# Redesigning a nanobody against 5-methylcytosine-specific restriction enzyme A

The target is 5-methylcytosine-specific restriction enzyme A from Bacillota.

Target sequence: MPNKDDFLKEIQKLLNGAKSKGASYIDINSGEVHRSLGGYPGKKHAMPSCCDAMYELMKDNDEIISAPQSGKGASLTIRYYI

Starting nanobody, numbered sequentially rather than by an antibody scheme: QVQLVESGGGLVQAGDSLTLSCAASGRTSSIAAMGWFRQHPGKEREFVASIYVFIDRTYYADSVKGRFTISRDDVKNMVYLQMNSLKPEDTAVYYCAAMDEVGAVRDPDAYDYWGQGTQVTVSS

All structures and binding effects here are computed predictions, not measurements.

## 1. Y52V

The binder's Y52, in CDR2, rests against target I64 and hydrogen-bonds to its backbone. With Y52V, the nanobody is predicted to bind more loosely, so the starting sequence remains our baseline. No reliable pose emerges, but valine is probably too short to replace tyrosine, and it lacks the hydroxyl.

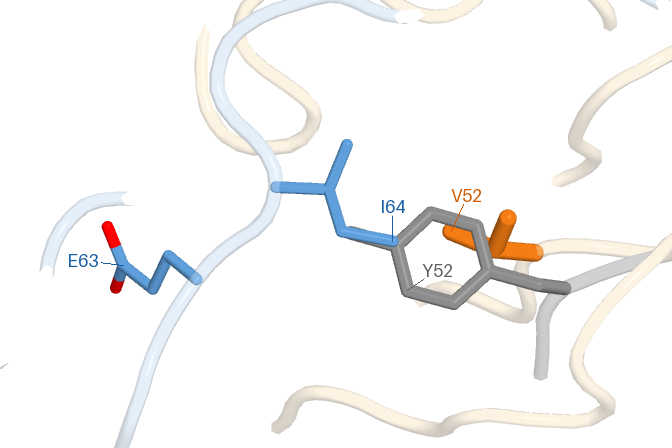
Y52V near target E63 and I64, with the old side chain gray, the new one orange and target residues blue. Each close-up shows one of several predicted models, with close polar atoms joined by dashes; the text counts only contacts that most of the models share.

## 2. S30L/R57E/V102A

S30 in CDR1 grazes target Q69. R57 in CDR2 contacts target M58 and the K59 backbone, while V102 in CDR3 lies against target I64, S66 and A67.

Predicted binding deteriorates, and the binder's placement is uncertain. Glutamate cannot donate arginine's hydrogen bond, a plausible cost, though any of the three substitutions could contribute.

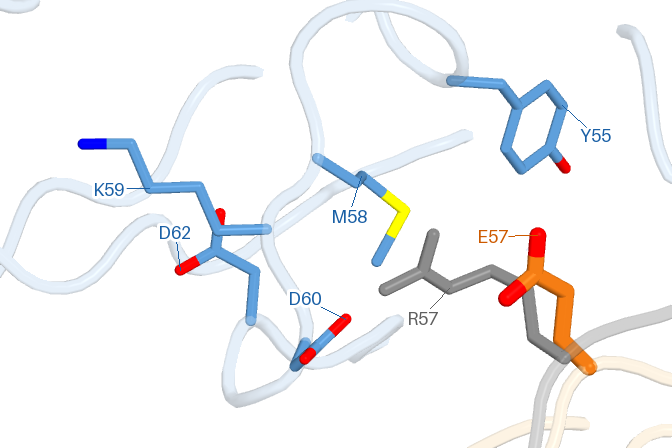
R57E laid onto the baseline pose, near target M58, K59, D60 and D62.

## 3. S30Y/V102F

Aromatic rings replace S30, beside target Q69, and V102, against target I64, S66 and A67. Built into the baseline, the pair loosens modelled binding. Crowding is possible, but there is no dependable structure to show it.

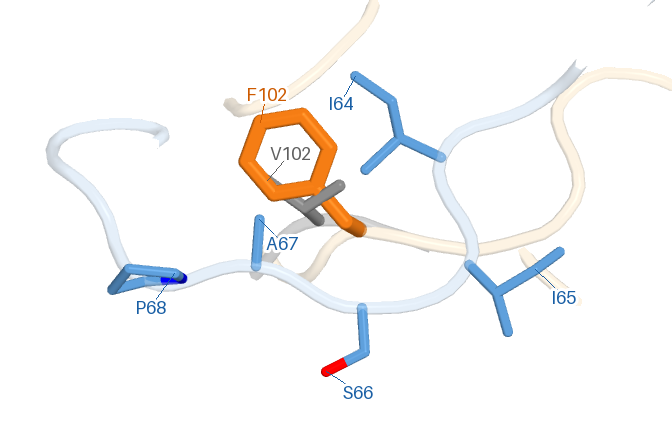
V102F beside the target stretch from I64 to P68.

## 4. P108I

P108, in CDR3, makes no lasting contact with the target. Adding P108I should make binding much tighter, and this design becomes the baseline. Isoleucine makes no lasting contact either, so contacts do not explain the gain. Removing proline's backbone constraint may let the loop settle differently.

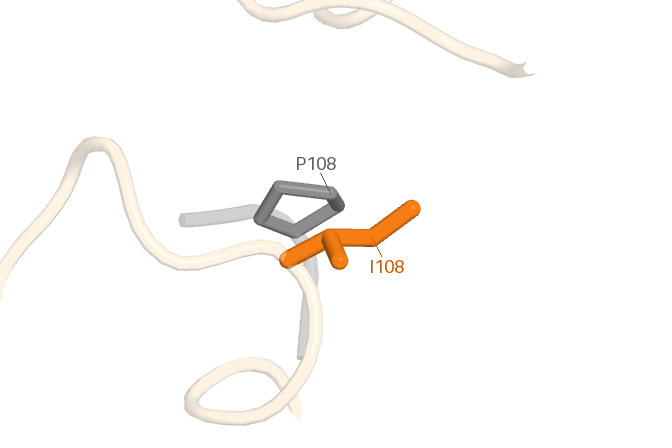
P108I, with no target residue close enough to draw.

## 5. Y59H/D100H

Y59 in CDR2 hydrogen-bonds to the backbone of target D62, and D100 in CDR3 brushes target Q69. Once both become histidine, the binder is expected to hold more loosely.

H59 bonds to the target's D60 backbone instead, and H100 has no steady partner. Tyrosine's longer reach may suit this site better, although its effect is not isolated.

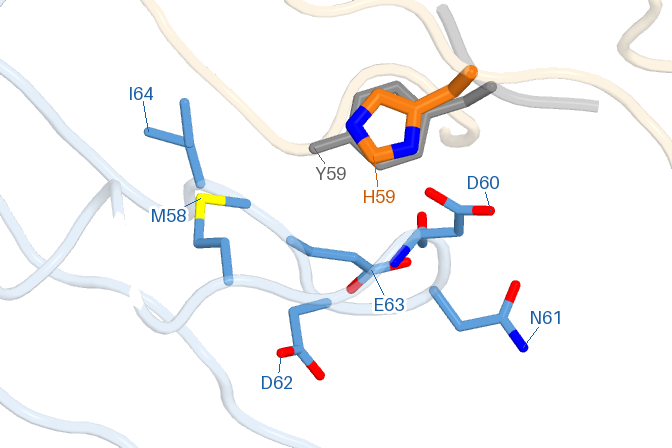
Y59H near target M58, D60 and D62.

## 6. I55T/Y59H/V102L

I55 in CDR2 leans on target Y55, Y59 bonds to the target's D62 backbone, and V102 touches target A67. Computed binding deteriorates sharply after these substitutions, leaving no trustworthy pose. Losing hydrophobic surface while shortening a hydrogen-bond donor may be too much for CDR2.

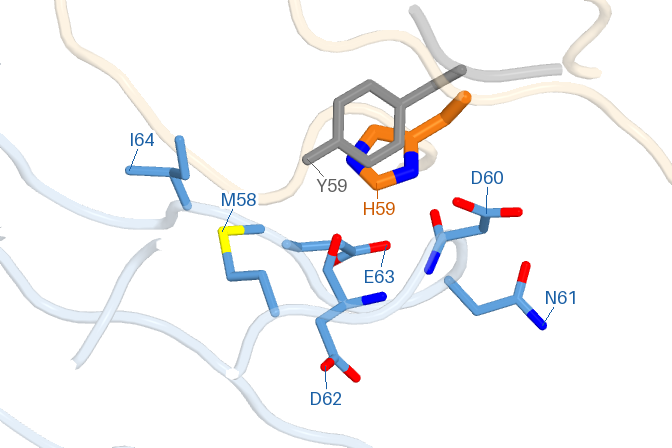
Y59H with target M58 and D60 through I64.

## 7. S30L/Y52V/G103M

In this baseline, S30 bonds through its backbone to target Q69, Y52 holds target I64, and CDR3's G103 skims target I64 and I65. Together, the substitutions greatly loosen predicted binding. The complex is unresolved, but Y52V is a reasonable suspect because it also hurts alone.

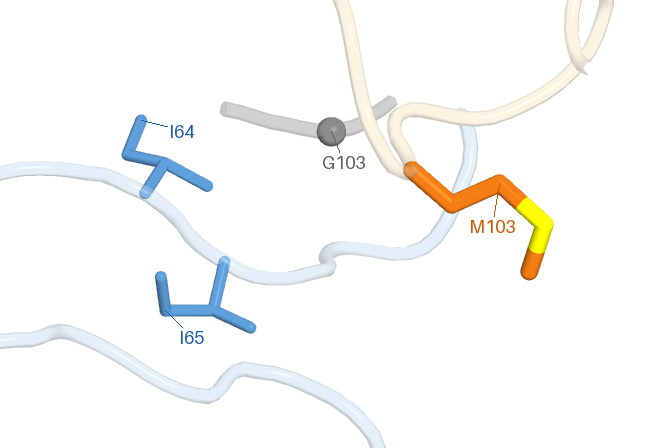
G103M beside target I64 and I65.

## 8. M99S/A104R/I108V

Of these CDR3 residues, only A104 steadily contacts the target, through a backbone-to-backbone hydrogen bond with I64. Adding all three substitutions should tighten binding, and they carry forward as the new baseline.

R104 keeps that bond, lies against target I65 and forms a salt bridge with target E63, which the binder's R106 now also presses against. These gains plausibly outweigh repulsion from nearby target R79. S99 and V108 have no steady target contacts but could contribute indirectly.

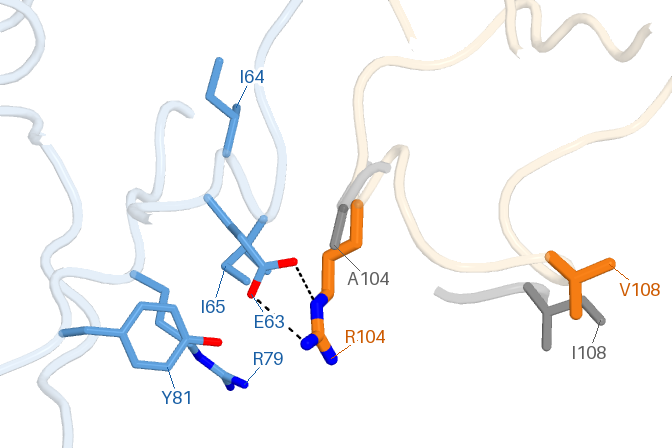
A104R and I108V, with target E63, I64, I65 and R79.

## 9. F54V/R57K/R106N

CDR2's F54 touches target Y55, I64, S70 and G71. R57 now bonds to the target backbone at K59, D60 and D62, while CDR3's R106 engages target N61 and E63.

With all three replaced, the binder is predicted to bind far more loosely and has no convincing pose. The likely cost is cumulative, as an aromatic ring and two versatile hydrogen-bond donors disappear together.

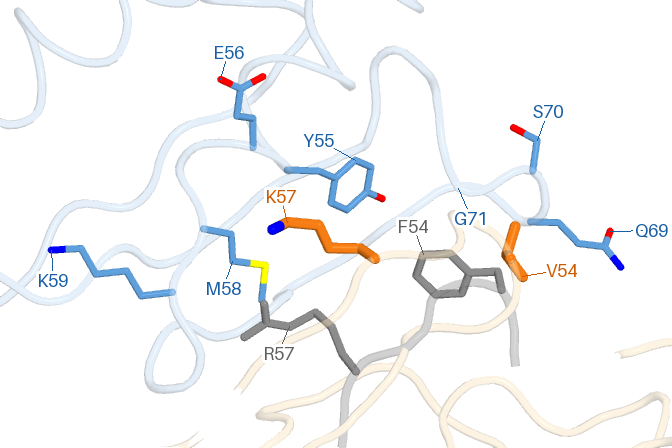
F54V and R57K near target Y55, M58, K59, S70 and G71.

## 10. G103K

G103 only grazes target I64 and I65. Predicted binding after G103K remains comparable, and the baseline keeps glycine. Lysine grazes the same residues, while neighbouring V102 gains contact with target I64. There seems to be room for a flexible side chain here, but little for it to grip.

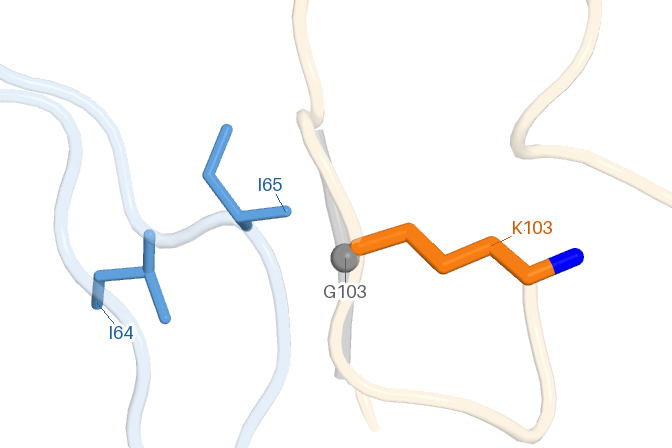
G103K beside target I64 and I65.

## 11. R104L

R104 pairs with target E63, bonds to the I64 backbone and rests on I65. Introduced into the baseline, R104L loosens modelled binding.

Leucine touches target E63 and I65 but loses the salt bridge and backbone bond, and contacts shift around the binder's Y52, F54 and V102. Hydrophobic contact apparently cannot replace those polar interactions, even with the repulsion from target R79 gone.

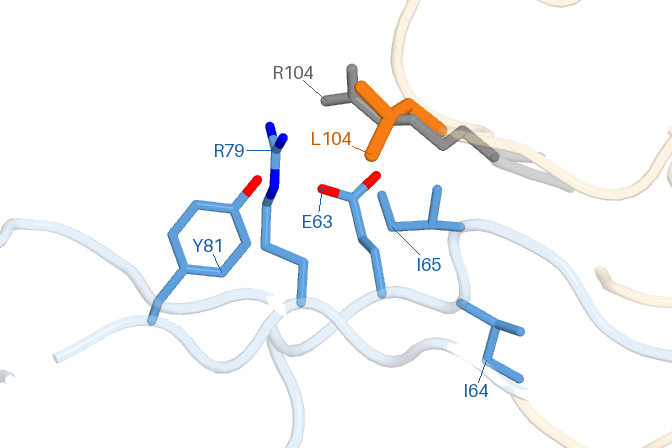
R104L among target E63, I64, I65 and R79.

## 12. I55L/Y59F

I55 touches target Y55, and Y59 bonds to the target's D62 backbone. Adding I55L/Y59F should make binding much weaker.

L55 keeps its contact, but F59, lacking a hydroxyl, loses the bond and rests on target M58. The binder's R57 also trades its backbone partners, target K59, D60 and D62, for Y55. The hydroxyl may organize this polar network, though I55L could share the blame.

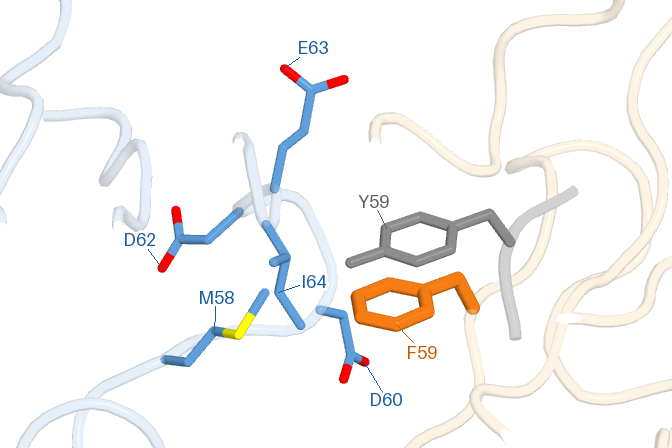
Y59F near target M58, D60 and D62.

## 13. Y52F/G103Y/R104L

Y52 rests on target I64, G103 skims target I64 and I65, and R104 engages target E63 through I65. Once these substitutions are made, the binder is expected to hold far more loosely. No clear pose explains why, but R104L is already unfavorable alone, and the others may compound it.

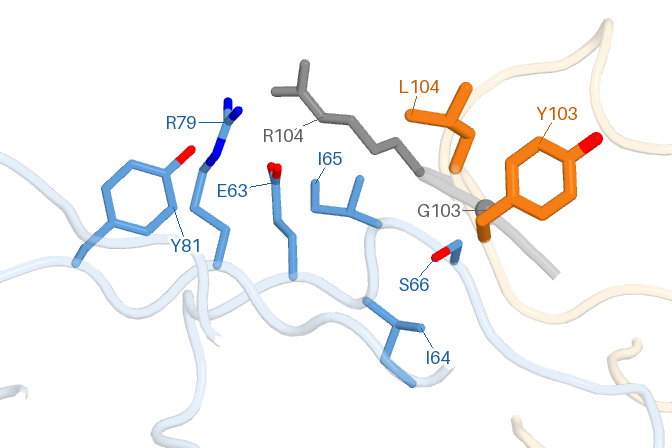
R104L and G103Y near target E63 through S66 and R79.

## 14. D100S/V102W/G103Y

V102 contacts target A67, while D100 lightly touches target Q69 and G103 skims target I64 and I65. Computed binding deteriorates greatly.

W102 spreads over target I64, A67 and G71, and Y103 meets target I65 and bonds to R79. However, F54 leaves target Y55 and I64 for Q69, and S30 loses its bond to target Q69. The large rings may win their contacts by displacing more useful ones.

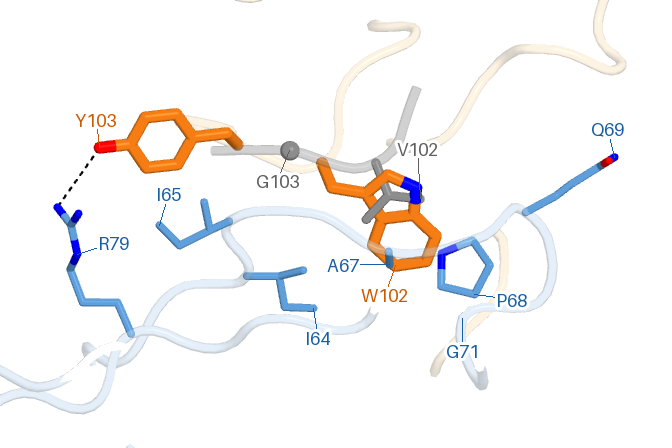
V102W and G103Y with target I64, I65, A67, G71 and R79.

## 15. F54T/R57H

F54 spans target Y55, I64, S70 and G71, while R57 lies on target M58 and bonds along the adjoining backbone. Engineered into the baseline, the pair loosens predicted binding.

T54 bonds to the target's Q69 backbone, and I55 gains target I64 and G71. H57 keeps target M58 and D60 but loses the bonds to K59 and D62, probably because it lacks arginine's reach and multiple donors.

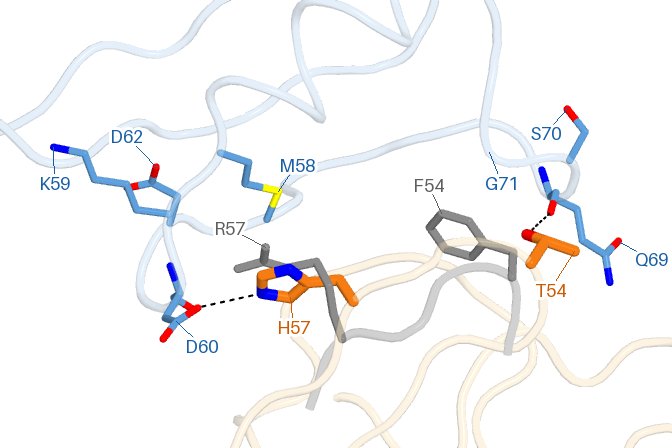
R57H and F54T near target M58, D60, Q69 and S70.

## 16. S29T/Y52G/R106I

CDR1's S29 brushes target Q69, Y52 covers target I64, and R106 bonds to target N61 and pairs with E63. These substitutions should make binding far weaker. The pose is uncertain, but glycine offers no side chain for packing and isoleucine cannot form a salt bridge, so both are likely costs.

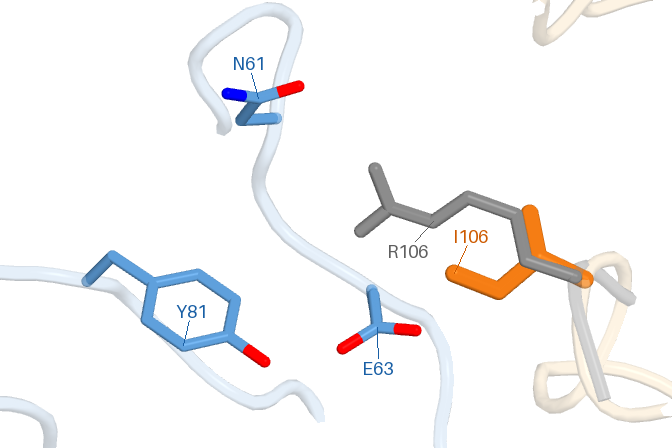
R106I laid onto the baseline pose, near target N61, E63 and Y81.

## 17. F54T/A110L

F54 contacts target Y55, I64, S70 and G71, whereas CDR3's A110 has no steady target partner. With both changed, the binder is predicted to bind more tightly, and this becomes the baseline.

T54 rests on target S70, I55 moves from target Y55 to I64 and G71, and the backbone of binder I31 bonds to target Q69. A smaller residue at 54 may let its neighbours settle closer, though L110, still without steady contact, could help indirectly. In hindsight, R57H looks the likelier liability in design 15.

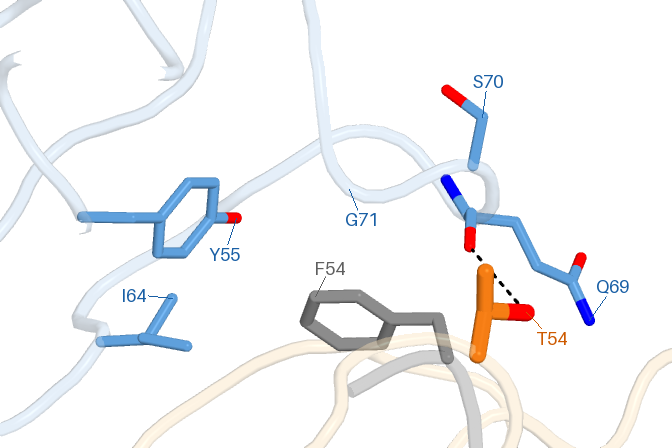
F54T among target Y55, I64, Q69, S70 and G71.

## 18. R104P

R104 holds target E63 by charge, I64 by a backbone bond and I65 by packing. Predicted binding after R104P deteriorates.

Proline keeps only the I65 contact, and binder I31 loses its bond to target Q69. Proline has neither a charge nor a backbone NH, which likely explains the losses at 104.

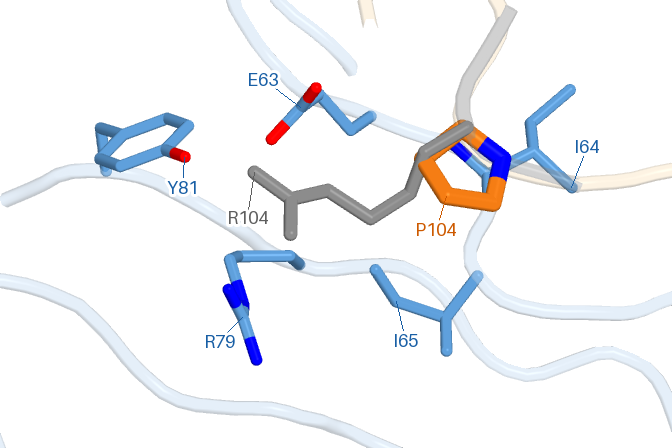
R104P near target E63, I64, I65 and R79.

## What this target wants from a binder

Design 17 is the best overall, carrying F54T/M99S/A104R/P108V/A110L relative to the start. It is predicted to bind far better, with a confidently modelled interface.

Final sequence: QVQLVESGGGLVQAGDSLTLSCAASGRTSSIAAMGWFRQHPGKEREFVASIYVTIDRTYYADSVKGRFTISRDDVKNMVYLQMNSLKPEDTAVYYCAASDEVGRVRDVDLYDYWGQGTQVTVSS

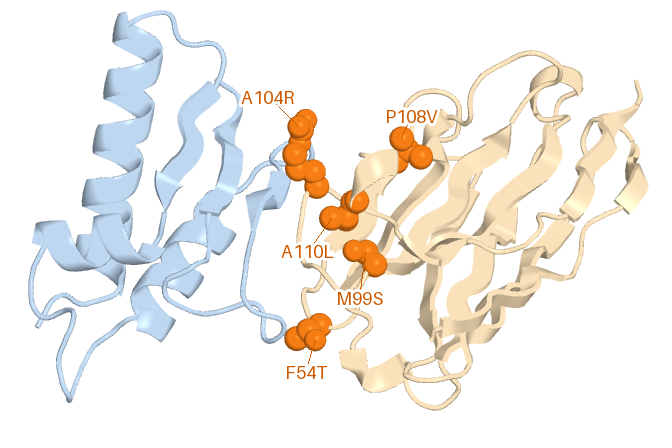
The final complex, with the target pale blue, the binder pale orange and side chains changed from the start as orange spheres.

The predictions favor long hydrogen-bond donors facing the target from K59 to E63. On the binder, that means R57 and Y59 reaching for the loop's backbone, and arginines at 104 and 106 pairing with target E63. Beside them, aromatic Y52 and hydrophobic I55 cover target I64, compact V102 meets target A67, and the binder's backbone at 29 to 31 holds target Q69.

They also favor isoleucine or valine over proline at binder position 108, and threonine at 54 when paired with L110. They disfavor valine at 52 and leucine or proline at 104. Combined substitutions further suggest avoiding bulky residues at 102 and keeping R57, Y59 and R106, since even conservative replacements at 57 and 59 appear in designs predicted to bind much more weakly.